Interviewer: What is the target, and where is its site?

Designer: It is a Verrucomicrobiota protein with a ferrous iron transporter FeoA-like domain. The site spans strands and neighbouring helices.

Interviewer: The target sequence is: MSKDSTTTASMTLADVAPMKKARIRALQDDFAPYERQRLIDLGAVPGTEVQVRGAAAFGGLRAYGLRGAIIGLRQQQAQRILVEEVA

The starting nanobody, numbered sequentially, is: QVQLVESGGGVVQTGDSLMLSCTVSGHTSSINFMGWFRQTPRKQREFVAAILRSDGFTIYGNSVKGRFTVSRDNAKNMVYLRMNSLKPEDTAVYFCAVDTDDLTISSRPDSYDYWGQGTQVTVSS

Folding the sequences together gives this model.
Amino acid sequence: MSKDSTTTASMTLADVAPMKKARIRALQDDFAPYERQRLIDLGAVPGTEVQVRGAAAFGGLRAYGLRGAIIGLRQQQAQRILVEEVA
Amino acid sequence: QVQLVESGGGVVQTGDSLMLSCTVSGHTSSINFMGWFRQTPRKQREFVAAILRSDGFTIYGNSVKGRFTVSRDNAKNMVYLRMNSLKPEDTAVYFCAVDTDDLTISSRPDSYDYWGQGTQVTVSS
């Protein structure tokens, strides 16, 4: 496969294991405009480091730490946030 | 317009438990999530805990996780903070806060639209 980036290029925040960190690359284009803007306002922007803070899965919500704050994101939101792992 | 009144504060000893209550009134149908913050004379407001009104999902600050429990009673428009194993470091004014317009639960103070006047908790060493 000449596009190894296609097998790894779509890592999302939902793929990040508990207690691991990742860096936001982009919000996918399929966010509704209001939802996209709220995520940006909360600091979910390219370059921001994010850590999974909890593994609880009730209702599909997880707690994420970013910019010194904690926010809850549903799995479908986290699936649309592209990330790269922090070594 | 939403109004918040905290109660349950007081002076306790290290190791004690205390429960704070917050009564929420006004346009309560618009409330999305409810939380607790605390502030010391050193001016640093610290996130304590928050709970989503709809399904009860919770988040906690690192310094209180495992010791404090936030809960709510939607029928009474109340939010509670049970504080166990209290330490002198927990001494602060505790504020109840609510959000009416955010998409998701947050520890950021700027995510909360309405605030109570606060109730003092003092933990003696």

Designer: All structures and binding effects here come from a computer model's predictions, not measurements.

Interviewer: What about methionine in place of both Phe57 and Arg108 in the nanobody?

Designer: Phe57, in CDR2, rests against target Leu61, Arg62 and Ala63; Arg108, in CDR3, against target Ala69. The pair is predicted to be very harmful. No reliable pose emerges, perhaps because flexible methionine replaces a flat ring poorly.

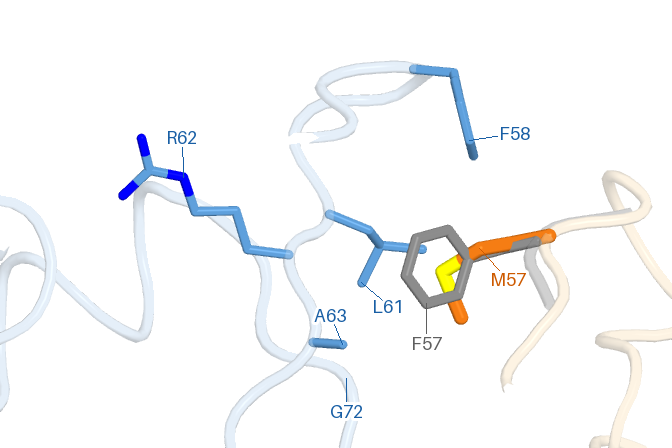
Methionine (orange) in place of Phe57 (gray), overlaid on the earlier pose, with target Leu61, Arg62 and Ala63 (blue). These views use one predicted model apiece and draw its polar contacts as dashes; a bond that most other predictions lack is treated as absent in the text.

Interviewer: And valine in place of Ile59, with glycine in place of Ile105?

Designer: Ile59 contacts target Ile70, while Ile105 pairs backbones with target Gly72. This is a poorer predicted binder. Valine keeps its contact, but the pose shifts and the pairing disappears, possibly because glycine loosens CDR3.

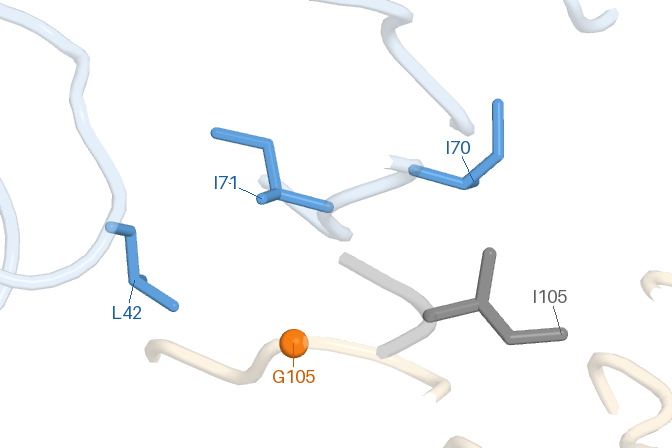
Glycine in place of Ile105, the old binder overlaid on the new pose, with target Leu42, Ile70 and Ile71.

Interviewer: Isoleucine in place of Ser106, and arginine in place of Ser111?

Designer: Both serines graze target Leu42, and Ser106 also target Ile70 and Ile71. The design is a much poorer predicted binder, without a dependable pose. The larger side chains may crowd the interface.

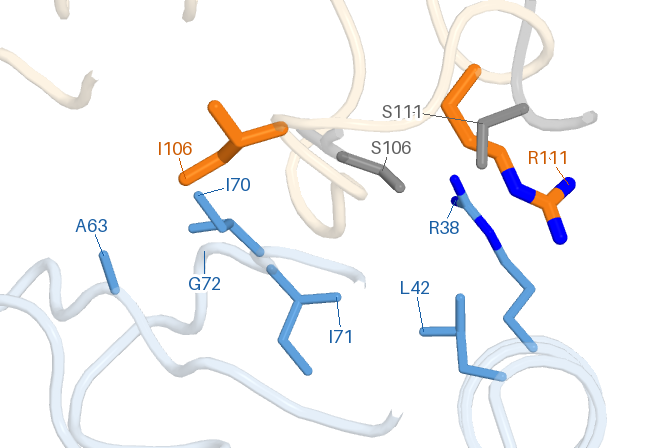
Isoleucine and arginine in place of Ser106 and Ser111, with target Arg38, Leu42 and Ile70.

Interviewer: Phenylalanine in place of Thr104, and threonine in place of Ser106?

Designer: Thr104 hydrogen-bonds to target Gly72's backbone; Ser106 makes only glancing contacts. Together the edits are predicted to be helpful, making this the incumbent, the design to beat. Phe104 reaches target Glu35, Arg38, Leu39, Leu42, Leu73 and Gln77, and Thr106 hydrogen-bonds to target Ile70's backbone. Burying a ring among leucines plausibly helps, though either edit could contribute.

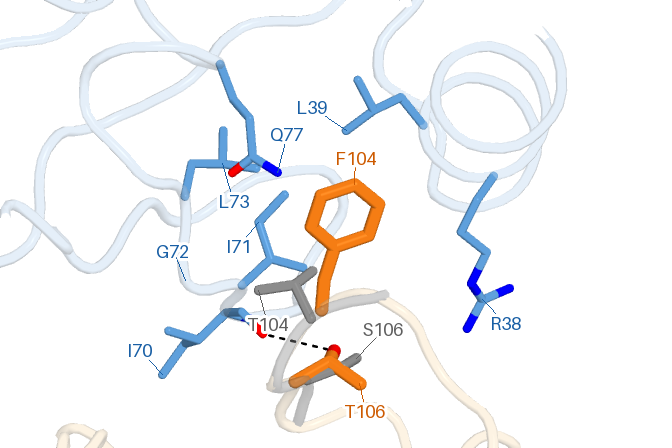
Phenylalanine and threonine in place of Thr104 and Ser106, with target Leu39, Ile70 and Leu73.

Interviewer: What of methionine in place of both Phe104 and Ser107?

Designer: Phe104 occupies that leucine-lined pocket, and Ser107 hydrogen-bonds to target Ile70 through backbone and side chain. This is predicted to be very harmful. No pose is trustworthy; losing the ring, the hydroxyl or both may be why.

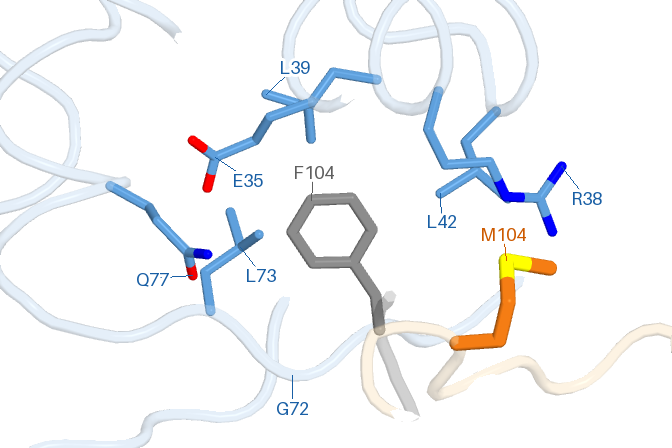
Methionine in place of Phe104, overlaid on the earlier pose, with target Leu39, Leu42 and Leu73.

Interviewer: Isoleucine in place of Leu103, and proline in place of Phe104?

Designer: Leu103 lies against target Tyr34 and Glu35, beside Phe104's pocket. A far poorer predicted binder results, with no settled pose. Proline removes the aromatic ring and probably distorts the loop.

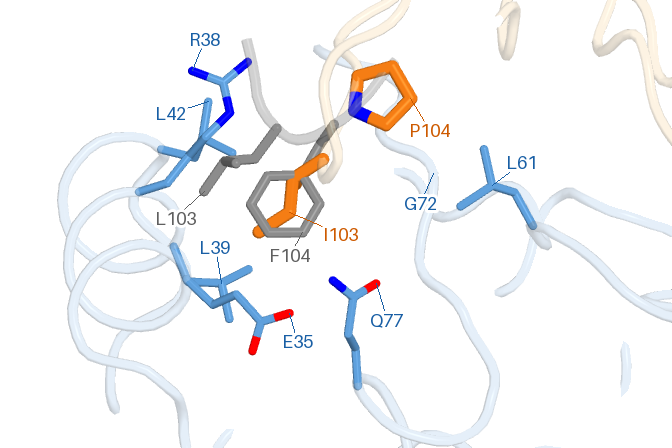
Isoleucine and proline in place of Leu103 and Phe104, with target Glu35, Arg38 and Leu39.

Interviewer: Threonine in place of Phe104, valine in place of Ile105, and glutamate in place of Asp110?

Designer: Phe104 fills the pocket, Ile105 pairs with target Gly72, and Asp110 has no stable partner. The combination is predicted to be very harmful, leaving the pose uncertain. The starting design docks with Thr104, so the lost ring may not explain everything.

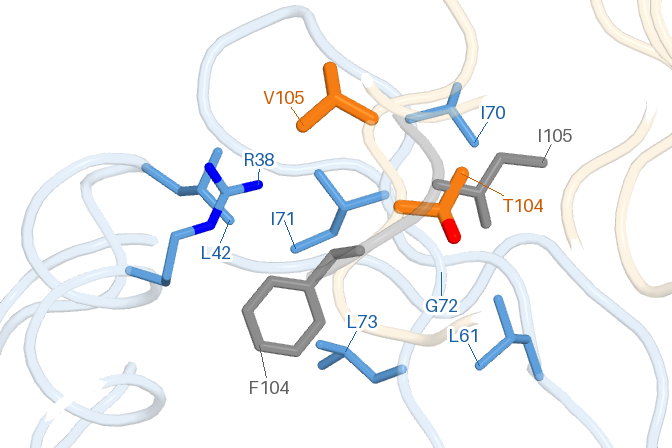
Threonine and valine in place of Phe104 and Ile105, with target Leu42, Gly72 and Leu73.

Interviewer: How about isoleucine in place of Leu52, glutamine in place of Asp102, and lysine in place of Arg108?

Designer: Leu52 brushes target Leu61 and Arg74, Asp102 forms a salt bridge with target Arg38, and Arg108 now hydrogen-bonds to target Leu42's backbone. This is a much poorer predicted binder. Ile52 still brushes target Leu61, Gln102 loses the bridge, and Lys108 keeps its packing without the hydrogen bond. Those polar losses are the likely cost.

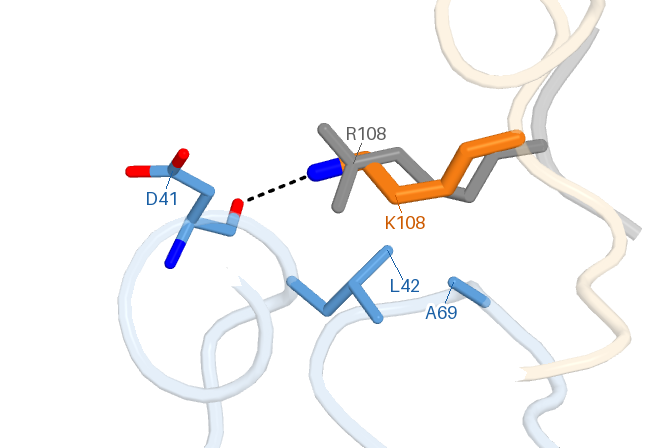
Lysine in place of Arg108, with target Asp41, Leu42 and Ala69.

Interviewer: Tryptophan in place of Phe57, and phenylalanine in place of Thr106?

Designer: Phe57 covers target Ala57 and Leu61 through Ala63; Thr106 bonds to target Ile70. These edits are predicted to be very harmful. The pose shifts: Trp57 meets target Gly54 and Ala63, Phe106 lies along target Ile70 through Gly72, and binder Leu103 leaves target Tyr34. The added bulk seems to force a poorer fit.

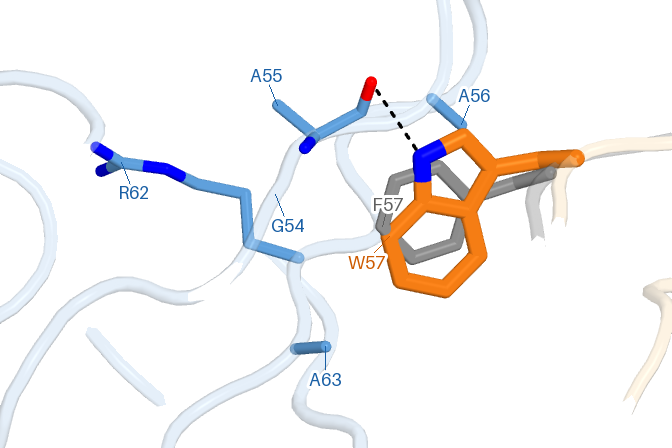
Tryptophan in place of Phe57, the old binder overlaid on the new pose, with target Gly54 and Ala63.

Interviewer: Phenylalanine in place of Ile59, proline in place of Leu103, and glycine in place of Thr106?

Designer: Ile59 and Thr106 engage target Ile70; Leu103 touches target Tyr34 and Glu35. The result is a far poorer predicted binder that cannot be placed reliably. Crowding or an altered loop shape could be responsible.

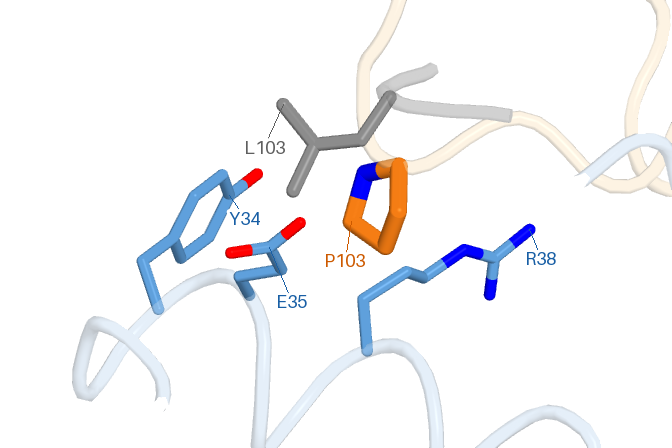
Proline in place of Leu103, overlaid on the earlier pose, with target Tyr34, Glu35 and Arg38.

Interviewer: Phenylalanine in place of Ser29, serine in place of Asp99, and alanine in place of Thr106?

Designer: Ser29, in CDR1, and Asp99 lack lasting target contacts; Thr106 bonds to target Ile70. The set is predicted to be very harmful, with no clear pose. Losing threonine's hydroxyl may matter, but no edit is isolated.

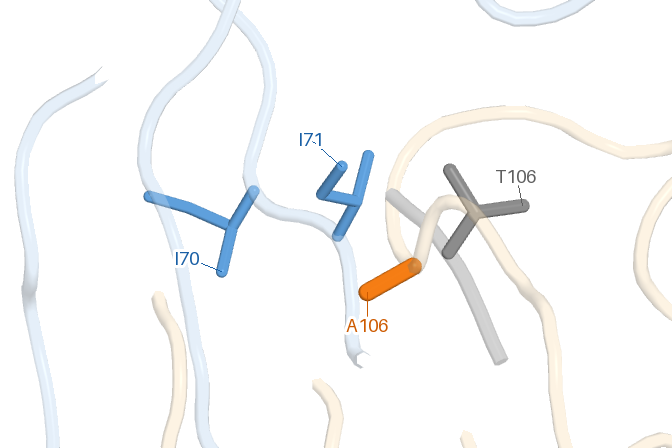
Alanine in place of Thr106, with target Ile70 and Ile71.

Interviewer: Isoleucine in place of Phe104, and threonine in place of Ile105?

Designer: The old residues supply the pocket packing and the pairing with target Gly72. This design is a much poorer predicted binder. Thr105 preserves the pairing, but Ile104 reaches only target Arg38 and Leu39, and Thr106 loses its hydrogen bond. Hydrophobicity without the ring's reach appears insufficient.

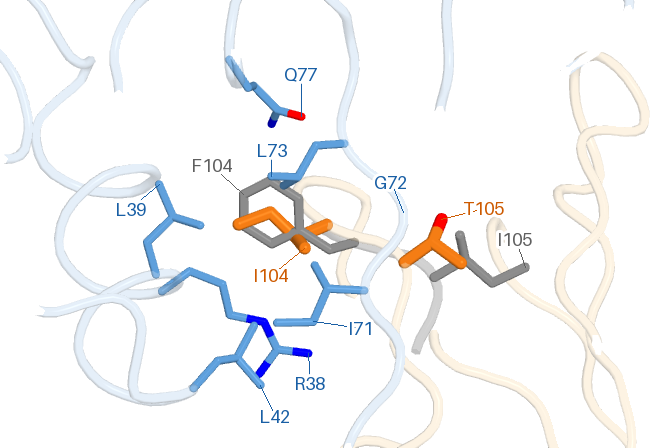
Isoleucine and threonine in place of Phe104 and Ile105, with target Arg38, Leu39 and Gly72.

Interviewer: Threonine in place of Phe104, valine in place of Ile105, and asparagine in place of Arg108?

Designer: Those residues engage the target's pocket, its Gly72, and its Leu42 and Ala69, respectively. Replacing them is predicted to be very harmful. No credible pose remains, perhaps because several CDR3 anchors weaken together.

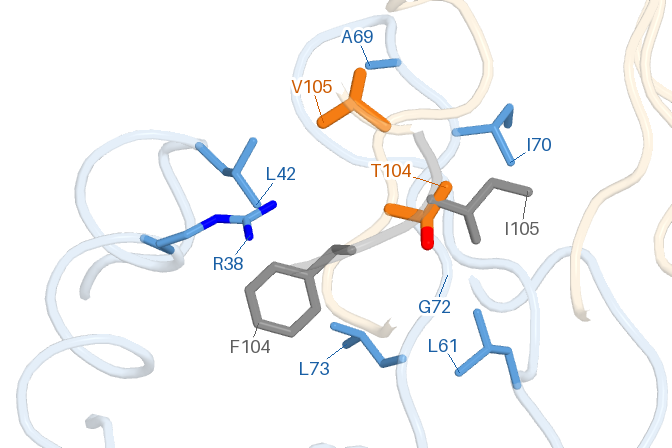
Threonine and valine in place of Phe104 and Ile105, with target Leu42, Ala69 and Gly72.

Interviewer: What about serine in place of both Asp99 and Leu103?

Designer: Asp99 has no regular target partner; Leu103 leans on target Tyr34 and Glu35. This is a better predicted binder and becomes the incumbent. Ser99 stays out of contact, while Ser103 touches target Glu35 and bonds through its backbone to target Gln77. Binder Asp101 takes over Asp102's bridge to target Arg38, suggesting the loop settles more favorably.

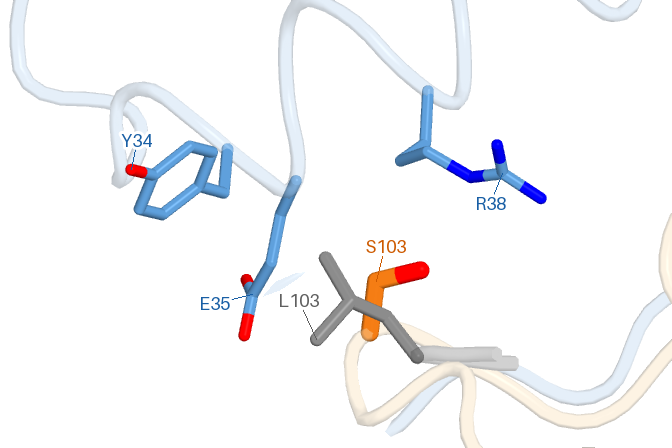
Serine in place of Leu103, with target Tyr34, Glu35 and Arg38.

Interviewer: Glutamate in place of Asp110, and aspartate in place of Ser111?

Designer: Asp110 makes no consistent contact; Ser111 now hydrogen-bonds to target Arg38. The pair is predicted to be harmless, changing little, so the incumbent stays. Asp111 forms a salt bridge with that arginine, but binder Thr106 loses its bond to target Ile70, possibly offsetting it.

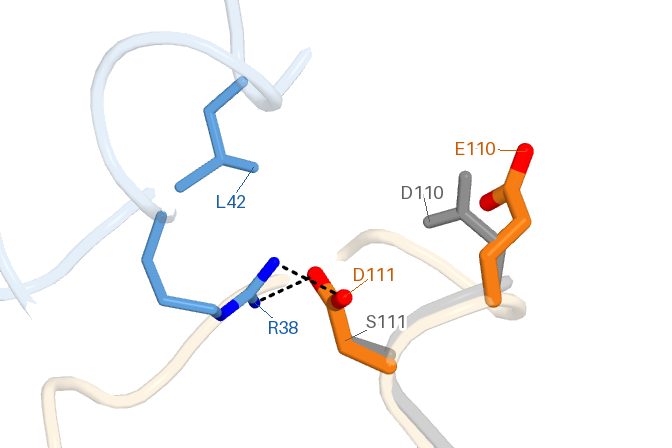
Glutamate and aspartate in place of Asp110 and Ser111, with target Arg38 and Leu42.

Interviewer: Arginine in place of Ser54, and serine in place of both Asp55 and Asp102?

Designer: Ser54 skims target Arg74, Asp55 forms a salt bridge with it, and Asp102 is now unpartnered. The edits are predicted to be helpful and are kept. Arg54 has no stable contact, Ser55 grazes target Phe58 and Leu61, and Ser102 target Tyr34 and Glu35. Binder Leu52 settles against target Leu61, but with a bridge lost, the contacts do not clearly explain the gain.

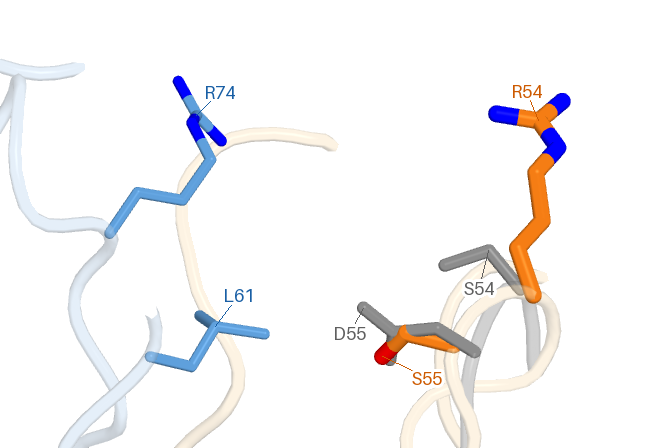
Arginine and serine in place of Ser54 and Asp55, with target Leu61 and Arg74.

Interviewer: Which design is best overall?

Designer: That one, a far better predicted binder than the start. It carries Arg54, Ser55, Ser99, Ser102, Ser103, Phe104 and Thr106: QVQLVESGGGVVQTGDSLMLSCTVSGHTSSINFMGWFRQTPRKQREFVAAILRRSGFTIYGNSVKGRFTVSRDNAKNMVYLRMNSLKPEDTAVYFCAVSTDSSFITSRPDSYDYWGQGTQVTVSS

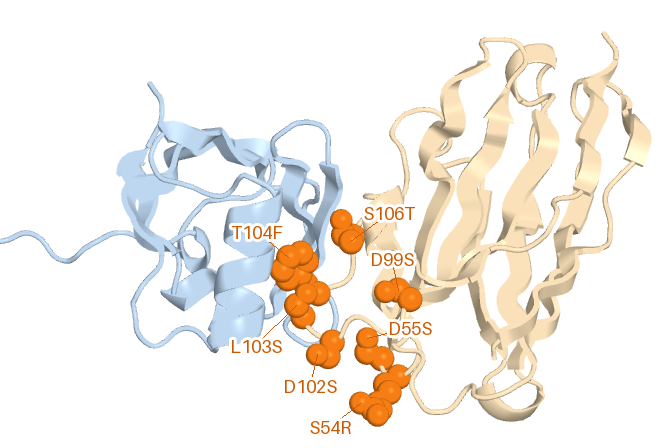
The final complex, with target pale blue, binder pale orange and changed side chains as orange spheres.

Interviewer: What does this target want from a binder?

Designer: The predictions favor phenylalanine at binder position 104, among target Leu39, Leu42 and Leu73, with binder Ile105 and Ser107 pairing backbones with target Gly72 and Ile70. They favor hydrophobic Leu52, Phe57 and Ile59 over the target's strands, Asp101 and Ser111 as polar partners for target Arg38, and Arg108 against target Leu42 and Ala69. Small serines suit binder positions 102 and 103. Because edits come in groups, individual blame is tentative, but the predictions discourage replacing Phe104, putting proline or glycine at positions 103 to 106, and adding much bulk at 57, 59 or 106.